# Minibinder mutations against a DUF721 domain-containing protein

The target is a DUF721 domain-containing protein from *Thermodesulfobacterium*.

Target sequence: MFSFKEILKELNLPPEVKKSIIALELAQKNWEKVIHPDFFKKTKPYSFNHGTLVIEVPNHYYLQILSSQALEILERLESFAPSDLKPLFKNLKFIINPSLEKET

Starting binder sequence: SEEREKRRLVRLIKRELRRLARKARGSKLEREAKRFIRMADYIIRNYREYGIPASSLRRLLRIAKRIYREVQ

Computed backbone of the complex, before any changes:
């Protein structure tokens, strides 16, 4: 049995790298609760750095829709953040990855 | 040099992660193994930008090999 928390501790990473990994894991783990059901299957959190979560979307339609919901998405993400890390999610950035069109 | 060692470690870690992905497919620990692989891939994708020391990459390789042995 191997735990995420114990592995992260064993790696002895710089603090900001640990924070990035934790934030990304929180987003990935809760993605269905963060993104509206119509859109979550073809989107994914890609990276996190300095408060910005980068989200991959399949096309400009998804980008436009999710950008219009950015404040709600940030609020939902922040609700999962441990209190000692708040404020954790400060901004969103969207990048287009057309390969996500093929996800089912 | 340390950078040469880091590049070598990244290559070895990528190989171990591929081995683990194949072994974990269909196993009781598949979900846990996939989570580890995502974390490890993120680390090796960004090791230069984040200034990750060679010692952390060596630990990552050791952990990957340990998890490989634990997956049935």
């Amino acid at each position: 049995m191997f735990s995420f928390k114990e592995i992260l501790k064993e790696l002895n990473l710089p603090p900001e790298v640990k924070k990035s990994i934790i934030a990304l894991e929180l987003a990935q783990k809760n993605w269905e609760k963060v993104i509206h059901p119509d859109f979550f299957k073809k989107t994914k959190p890609y990276s996190f750095n300095h408060g910005t979560l980068v989200i991959e979307v399949p096309n400009h339609y998804y980008l436009q829709i999710l950008s219009s919901q950015a404040l709600e998405i940030l609020e939902r993400l922040e609700s999962f953040a441990p209190s000692d890390l708040k404020p954790l999610f400060k901004n969103l950035k969207f990048i287009i990855n057309p390969s996500l069109e093929k996800e089912t | 040099s340390e950078e040469r060692e880091k590049r070598r470690l990244v290559r070895l870690i990528k190989r171990e992660l591929r081995r683990l992905a194949r072994k974990a497919r269909g196993s009781k620990l598949e979900r846990e193994a996939k989570r580890f692989i995502r974390m490890a891939d993120y680390i090796i994708r960004n090791y230069r930008e984040y200034g990750i020391p060679a010692s952390s990459l060596r630990r990552l390789l050791r952990i990957a090999k340990r998890i490989y042995r634990e997956v049935q």

All structures and binding outcomes here are computed predictions, not measurements.

## Arg35Ser/Ser56Thr

How does predicted affinity change with Arg35Ser/Ser56Thr? It rises, and this mutant becomes the best design so far.

Binder Arg35 lies against target Phe4 and forms a salt bridge with target Glu25; the smaller serine hydrogen-bonds to that glutamate instead. Binder Thr56 gives up serine's hydrogen bonds to the target backbone at Leu11 and Asn12. Elsewhere, binder Leu29 reaches target Phe2, but the contacts do not clearly explain the gain.

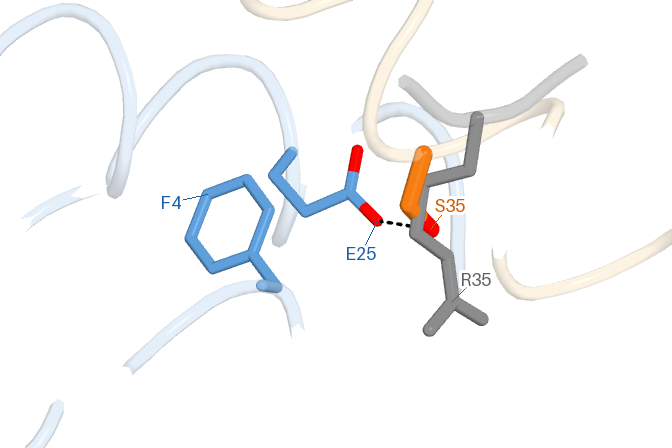
Arg35Ser, with the old side chain in gray, the new in orange, and target Phe4 and Glu25 in blue. These views use one predicted model apiece and draw its polar contacts as dashes; the description keeps to bonds found in a majority of the models.

## Met39Lys/Ile67Val

Does Met39Lys/Ile67Val loosen the binder's predicted hold? Yes, and the mutant is set aside.

Binder Met39 nestles among target Phe4, Ile7, Leu8 and Ile21. Lysine pairs with target Glu25 but leaves Phe4 and Ile7, while binder Ser35 and Arg38 lose their bonds to that glutamate. Binder Val67 still touches target Phe2, so a charge in methionine's hydrophobic site is the likelier problem.

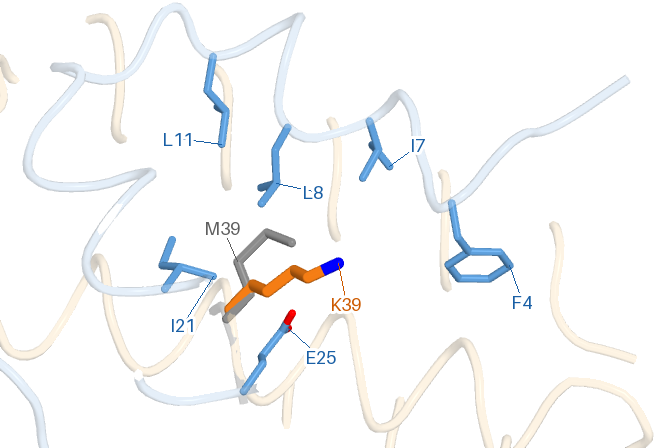
Met39Lys beside target Phe4, Ile7, Leu8, Ile21 and Glu25.

## Glu32Gln/Tyr42Arg

Is Glu32Gln/Tyr42Arg neutral for binding? No, it is predicted to be detrimental and is dropped.

Binder Tyr42 rests on target Ser20, Ile21 and Leu24, hydrogen-bonding to Ser20 and the Phe48 backbone. Arginine retains only the Leu24 contact. Since binder residue 32 meets target Phe2 either way, losing the ring and its hydrogen bonds probably matters more.

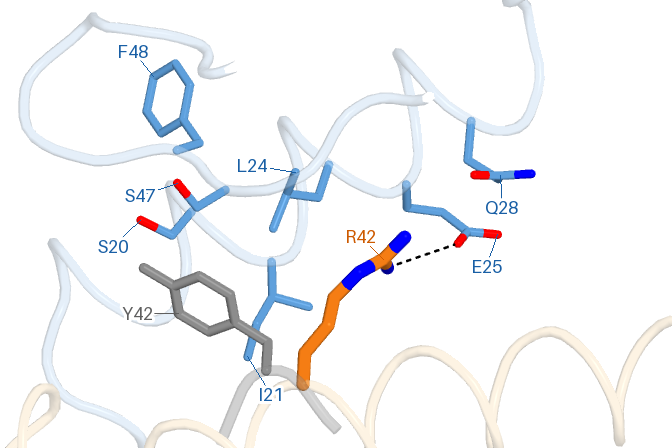
Tyr42Arg beside target Ser20, Ile21, Leu24 and Phe48.

## Leu29Lys/Tyr42Glu

What binding is expected from Leu29Lys/Tyr42Glu relative to the best design so far? It is likely impaired, so neither mutation is kept.

Binder Lys29 preserves leucine's contact with target Phe2. Binder Glu42, like arginine before it, touches only target Leu24. Similar losses with opposite charges suggest that this site prefers an aromatic ring.

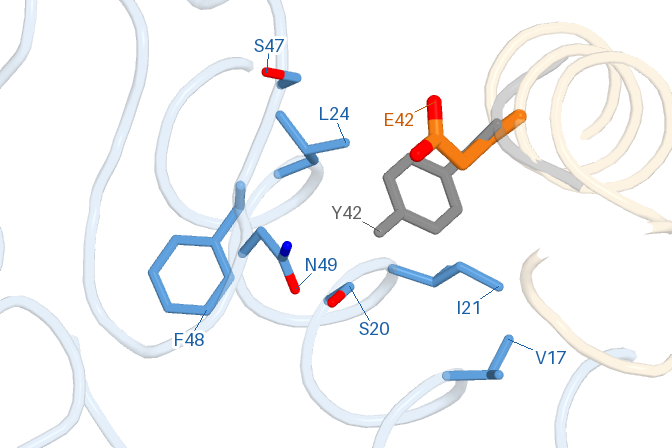
Tyr42Glu near target Ser20, Ile21, Leu24 and Phe48.

## Ser35Arg/Glu70Ala

Is predicted binding preserved, improved or reduced after Ser35Arg/Glu70Ala? It is reduced, and the best design so far stands.

Binder Arg35 regains its contact with target Phe4 and its salt bridge to Glu25. Binder Ala70, however, cannot make glutamate's hydrogen bond to the backbone of target Met1, and binder Leu29 leaves target Phe2. Either mutation could be responsible.

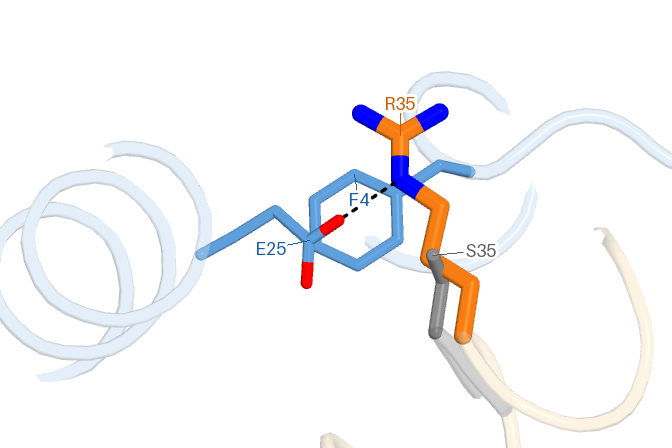
Ser35Arg with target Phe4 and Glu25.

## Arg38Tyr/Ile63Tyr

Would you expect Arg38Tyr/Ile63Tyr to destabilize the complex? Yes, predicted stability falls, and the mutant is discarded.

Binder Tyr38 stays against target Gln28 but lacks arginine's hydrogen bond to it and salt bridge to target Glu25. Binder Tyr63 still covers target Ile7 and Leu11 and now hydrogen-bonds to target Glu10, which loses its pairing with binder Arg66. The new bond may not repay the lost salt bridges.

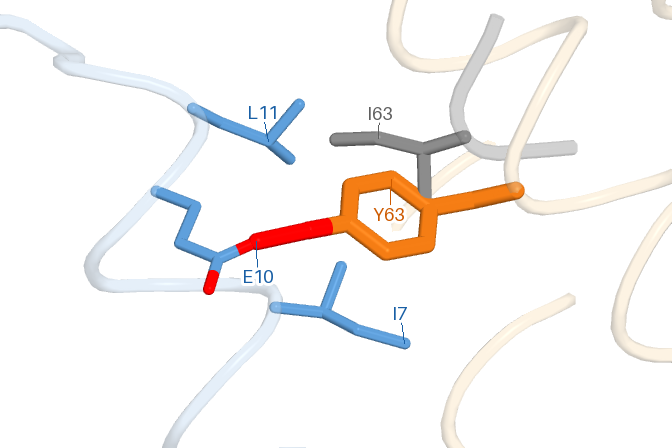
Ile63Tyr with target Ile7, Glu10 and Leu11.

## Phe36Leu/Met39Phe/Arg66Lys

What happens to predicted affinity with Phe36Leu/Met39Phe/Arg66Lys? It falls sharply, and none of these mutations is kept.

Beforehand, binder Phe36 and Met39 share the hydrophobic surface around target Ile7, and binder Arg66 pairs with target Glu10. The mutant cannot be placed reliably, so its contacts are unknown. A rigid ring might fit poorly where flexible methionine sits, but that is conjecture.

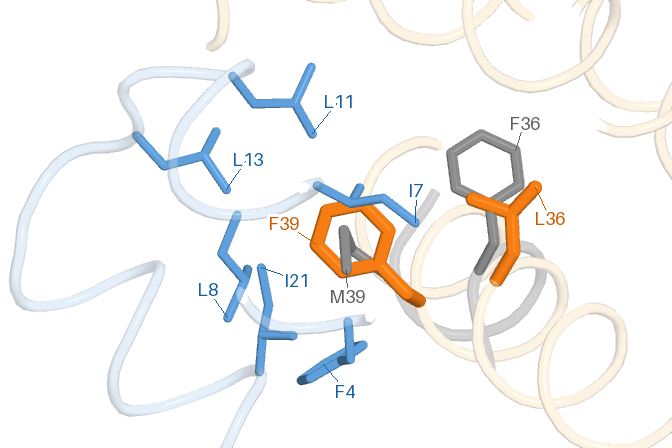
Met39Phe and Phe36Leu near target Phe4, Ile7, Leu8 and Ile21.

## Met39Glu/Arg59Lys

Does Met39Glu/Arg59Lys reduce how well the binder holds on? Yes, the predicted hold is far weaker, and the mutant is dropped.

Binder Glu39 loses methionine's contacts with target Phe4, Ile7 and Leu8 and brings a negative charge close to target Glu25. Binder Lys59 stays on target Glu10 and Leu11, adding a hydrogen bond to the Glu10 backbone. Lost packing and repulsion at position 39 are the probable causes.

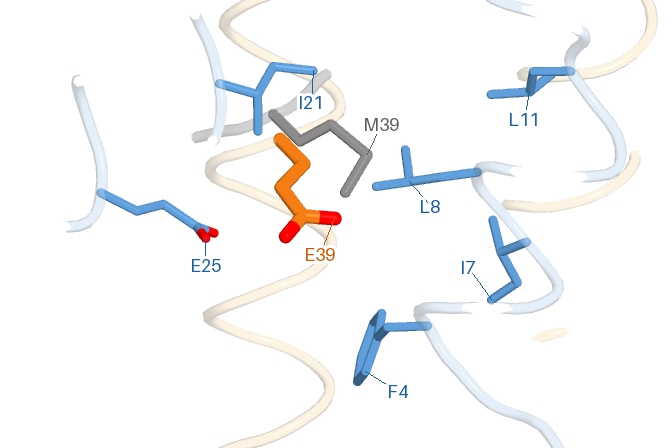
Met39Glu among target Phe4, Ile7, Leu8, Ile21 and Glu25.

## Arg45Lys/Leu60Pro

Is Arg45Lys/Leu60Pro a neutral change? No, it is highly detrimental to predicted binding and is not retained.

In the best design so far, binder Arg45 hydrogen-bonds to the backbone of target Tyr46, and binder Leu60 touches target Leu11. The mutant has no dependable bound arrangement. Proline may disrupt the binder's third helix, although its effect is not isolated.

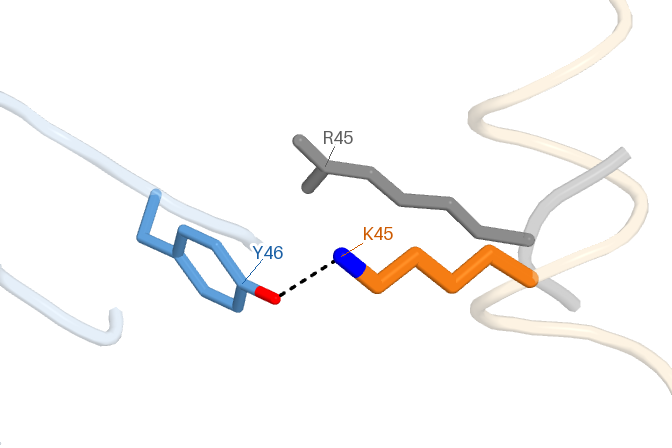
Arg45Lys next to target Tyr46.

## Glu32Tyr/Glu49Arg

How is Glu32Tyr/Glu49Arg expected to bind compared with the best design so far? Likely less well, so it is set aside.

Binder Tyr32 adds contact with target Met1 and a hydrogen bond to the Phe2 backbone, but binder Leu29 and Ile67 both lose target Phe2. The ring may be displacing useful packing. Binder residue 49 only grazes target Asn49 in either form.

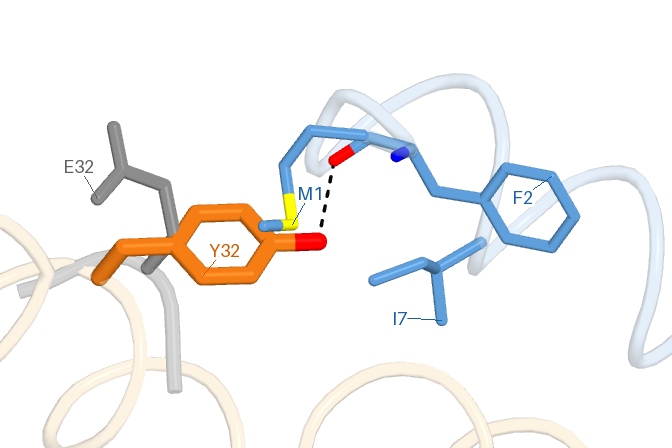
Glu32Tyr with target Met1, Phe2 and Ile7.

## Glu32Trp/Glu70Ile

Does Glu32Trp/Glu70Ile preserve, improve or reduce predicted binding? It greatly reduces it, and neither mutation carries forward.

Binder Trp32 spreads beyond target Phe2 to Met1 and Ile7, while binder Ile70 touches target Met1 without glutamate's hydrogen bond. Binder Leu29 again loses target Phe2, and binder Arg59 leaves target Glu10 and Leu11. Extra local contact seems to come at the expense of the wider fit.

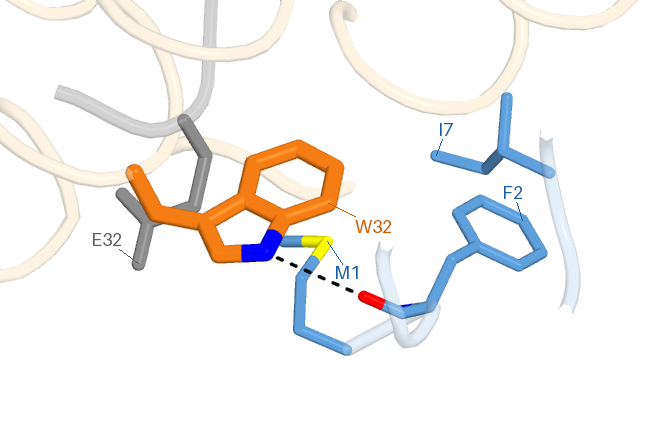
Glu32Trp beside target Met1, Phe2 and Ile7.

## Ser35Arg/Met39Ile

Would Ser35Arg/Met39Ile be expected to destabilize the complex? No, predicted stability stays about the same, and the best design so far is unchanged.

Binder Ile39 keeps target Phe4 and Ile21 but misses Ile7 and Leu8. Binder Arg35 takes over the salt bridge to target Glu25 from binder Arg38 and, along with binder Glu32 and Phe36, gains contact with target Phe4. This packing may compensate for a shorter, still hydrophobic residue 39.

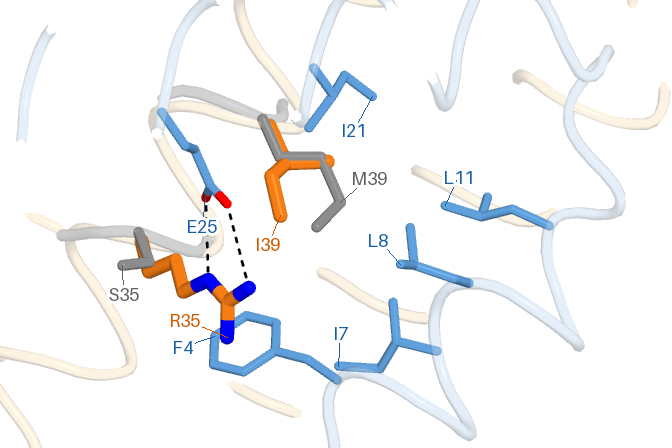
Met39Ile and Ser35Arg near target Phe4, Ile7, Ile21 and Glu25.

## Met39Gln/Tyr50Leu/Arg66Leu

How does predicted affinity respond to Met39Gln/Tyr50Leu/Arg66Leu? It drops steeply, and the mutant is discarded.

The mutations make binder position 39 polar, remove the binder tyrosine that meets target Val17 and Asn49, and take away the charge that pairs with target Glu10. Any of these could contribute, and the modelled complex is too uncertain to show new contacts.

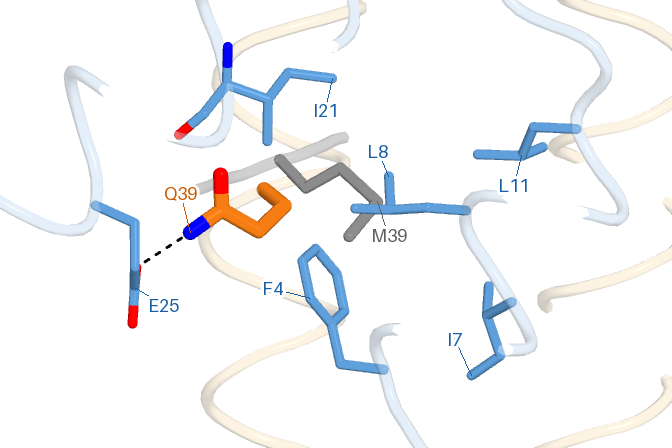
Met39Gln among target Phe4, Ile7, Leu8 and Ile21.

## Arg59Lys/Arg66Trp

Does Arg59Lys/Arg66Trp weaken the predicted hold? No, it becomes firmer, making this the best design so far.

Binder Lys59 keeps arginine's contacts with target Glu10 and Leu11 and adds a hydrogen bond to the Glu10 backbone. Binder Trp66 trades the salt bridge to target Glu10 for packing against target Phe2. Both the hydrogen bond and the aromatic contact are plausible contributors.

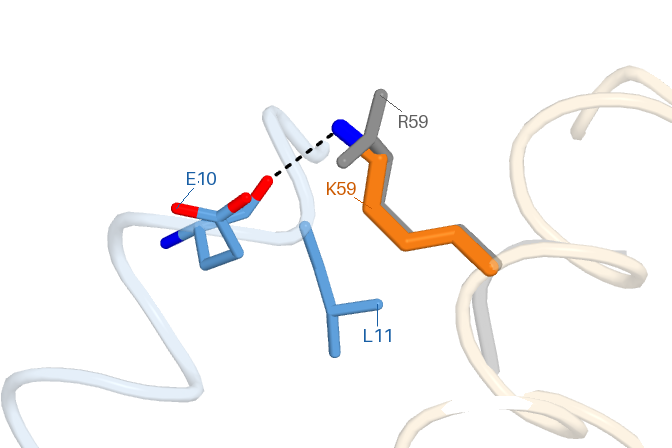
Arg59Lys with target Glu10 and Leu11.

## Phe36Thr/Trp66Val/Glu70Leu

Is Phe36Thr/Trp66Val/Glu70Leu neutral as far as binding goes? No, it is predicted to be very detrimental and is dropped.

Binder Thr36 and Val66 still reach target Ile7 and Phe2, respectively, but offer less surface than the rings they replace. Binder Leu70 loses glutamate's contact with target Phe2 and finds no lasting partner. Binder Tyr42 also loses its hydrogen bond to target Ser20, suggesting a broader loosening.

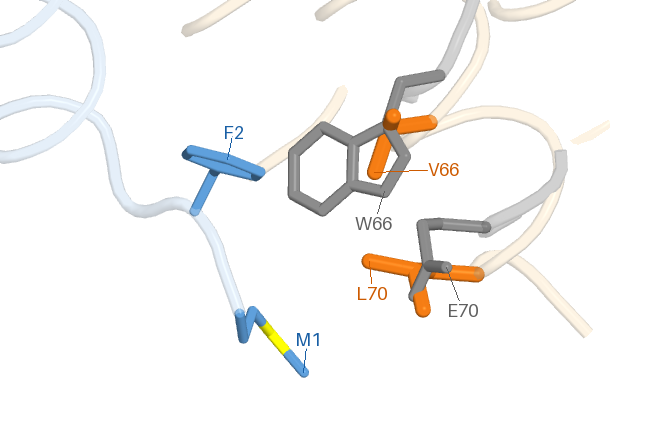
Trp66Val and Glu70Leu near target Met1 and Phe2.

## Tyr42Trp/Trp66Arg/Ile67Val

What is the expected binding outcome of Tyr42Trp/Trp66Arg/Ile67Val? Binding is likely improved, and the mutant becomes the best design so far.

Binder Trp42 retains tyrosine's packing against target Val17, Ser20 and Ile21 and its hydrogen bond to the Phe48 backbone, though not those to Ser20 and Asn49. Binder Arg66 leaves target Phe2 to pair with Glu10 again, while binder Val67 stays on Phe2. Binder Asn46 and Glu49 gain hydrogen bonds to target Asn49 and His50, respectively. A broad ring bearing a hydrogen-bond donor appears to suit position 42, but no single mutation can take the credit.

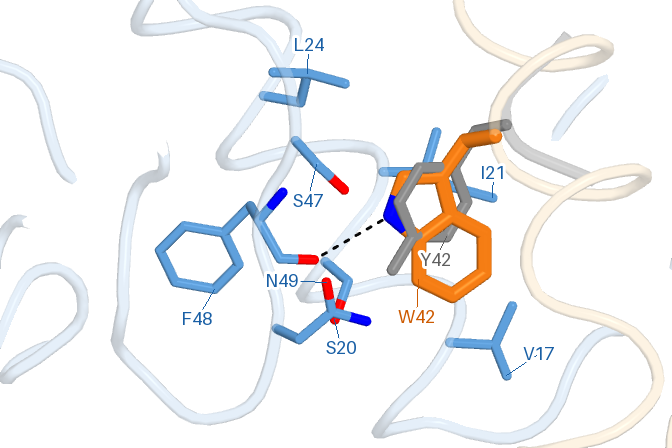
Tyr42Trp beside target Val17, Ser20, Ile21 and Phe48.

## Trp42Phe/Ile43Gly/Leu60Trp

Is predicted binding preserved, improved or reduced following Trp42Phe/Ile43Gly/Leu60Trp? It is much reduced, and the mutant is not kept.

No trustworthy placement emerges, so the reasons are tentative. Binder Phe42 lacks a side-chain donor for the backbone of target Phe48. Binder Gly43 removes the side chain that meets target Ile21 and may weaken the binder's second helix, while binder Trp60 may crowd target Leu11.

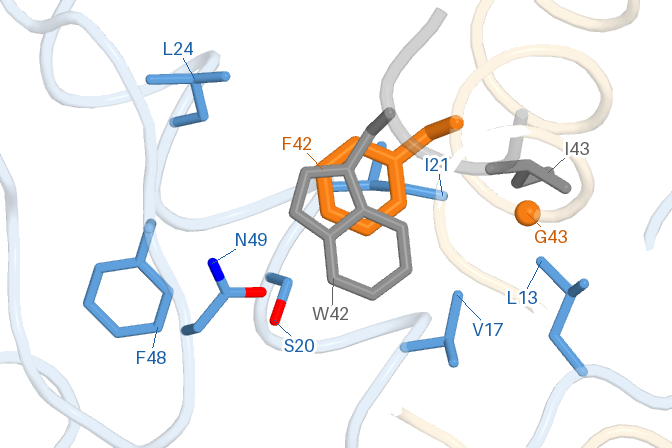
Trp42Phe and Ile43Gly near target Val17, Ser20, Ile21 and Phe48.

## The resulting design

The overall best is the Tyr42Trp/Trp66Arg/Ile67Val mutant, which differs from the start by Arg35Ser/Tyr42Trp/Ser56Thr/Arg59Lys/Ile67Val. It is predicted to bind far better than the starting design, with a confidently modelled interface.

Final binder sequence: SEEREKRRLVRLIKRELRRLARKARGSKLEREAKSFIRMADWIIRNYREYGIPASTLRKLLRIAKRVYREVQ

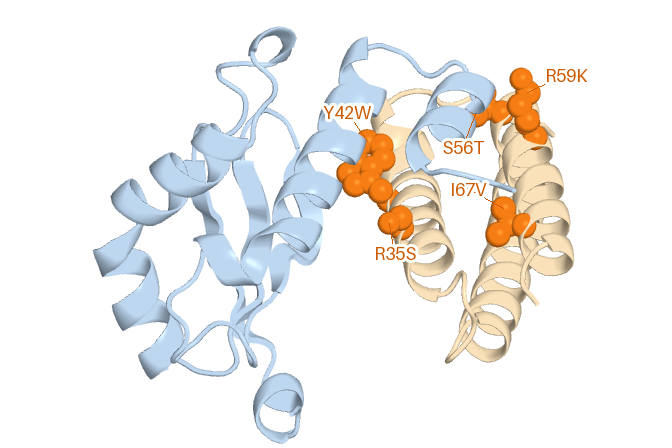
The whole final complex, with the target in pale blue, the binder in pale orange, and side chains that differ from the start as orange spheres.

## What this target wants from a binder

The predictions favor hydrophobic cover for target Phe4, Ile7, Leu8, Leu11 and Ile21, supplied by binder Phe36, Met39, Ile43, Leu60 and Ile63. At binder position 42, they favor an aromatic hydrogen-bond donor, tryptophan or tyrosine, that reaches the backbone of target Phe48.

Around this core, the favored design meets target Glu25 with binder Ser35 and Arg38, and target Glu10 with binder Lys59 and Arg66, although position 66 also accommodates tryptophan against target Phe2. Binder Leu29, Glu32, Val67 and Glu70 gather around target Phe2, with Glu70 hydrogen-bonding to the backbone there.

Because the mutations come in groups, individual preferences remain inferences. The predictions argue against charged or polar residues at binder position 39, charge at 42, bulky rings at 32, loss of glutamate at 70, and proline or glycine within the contacting helices.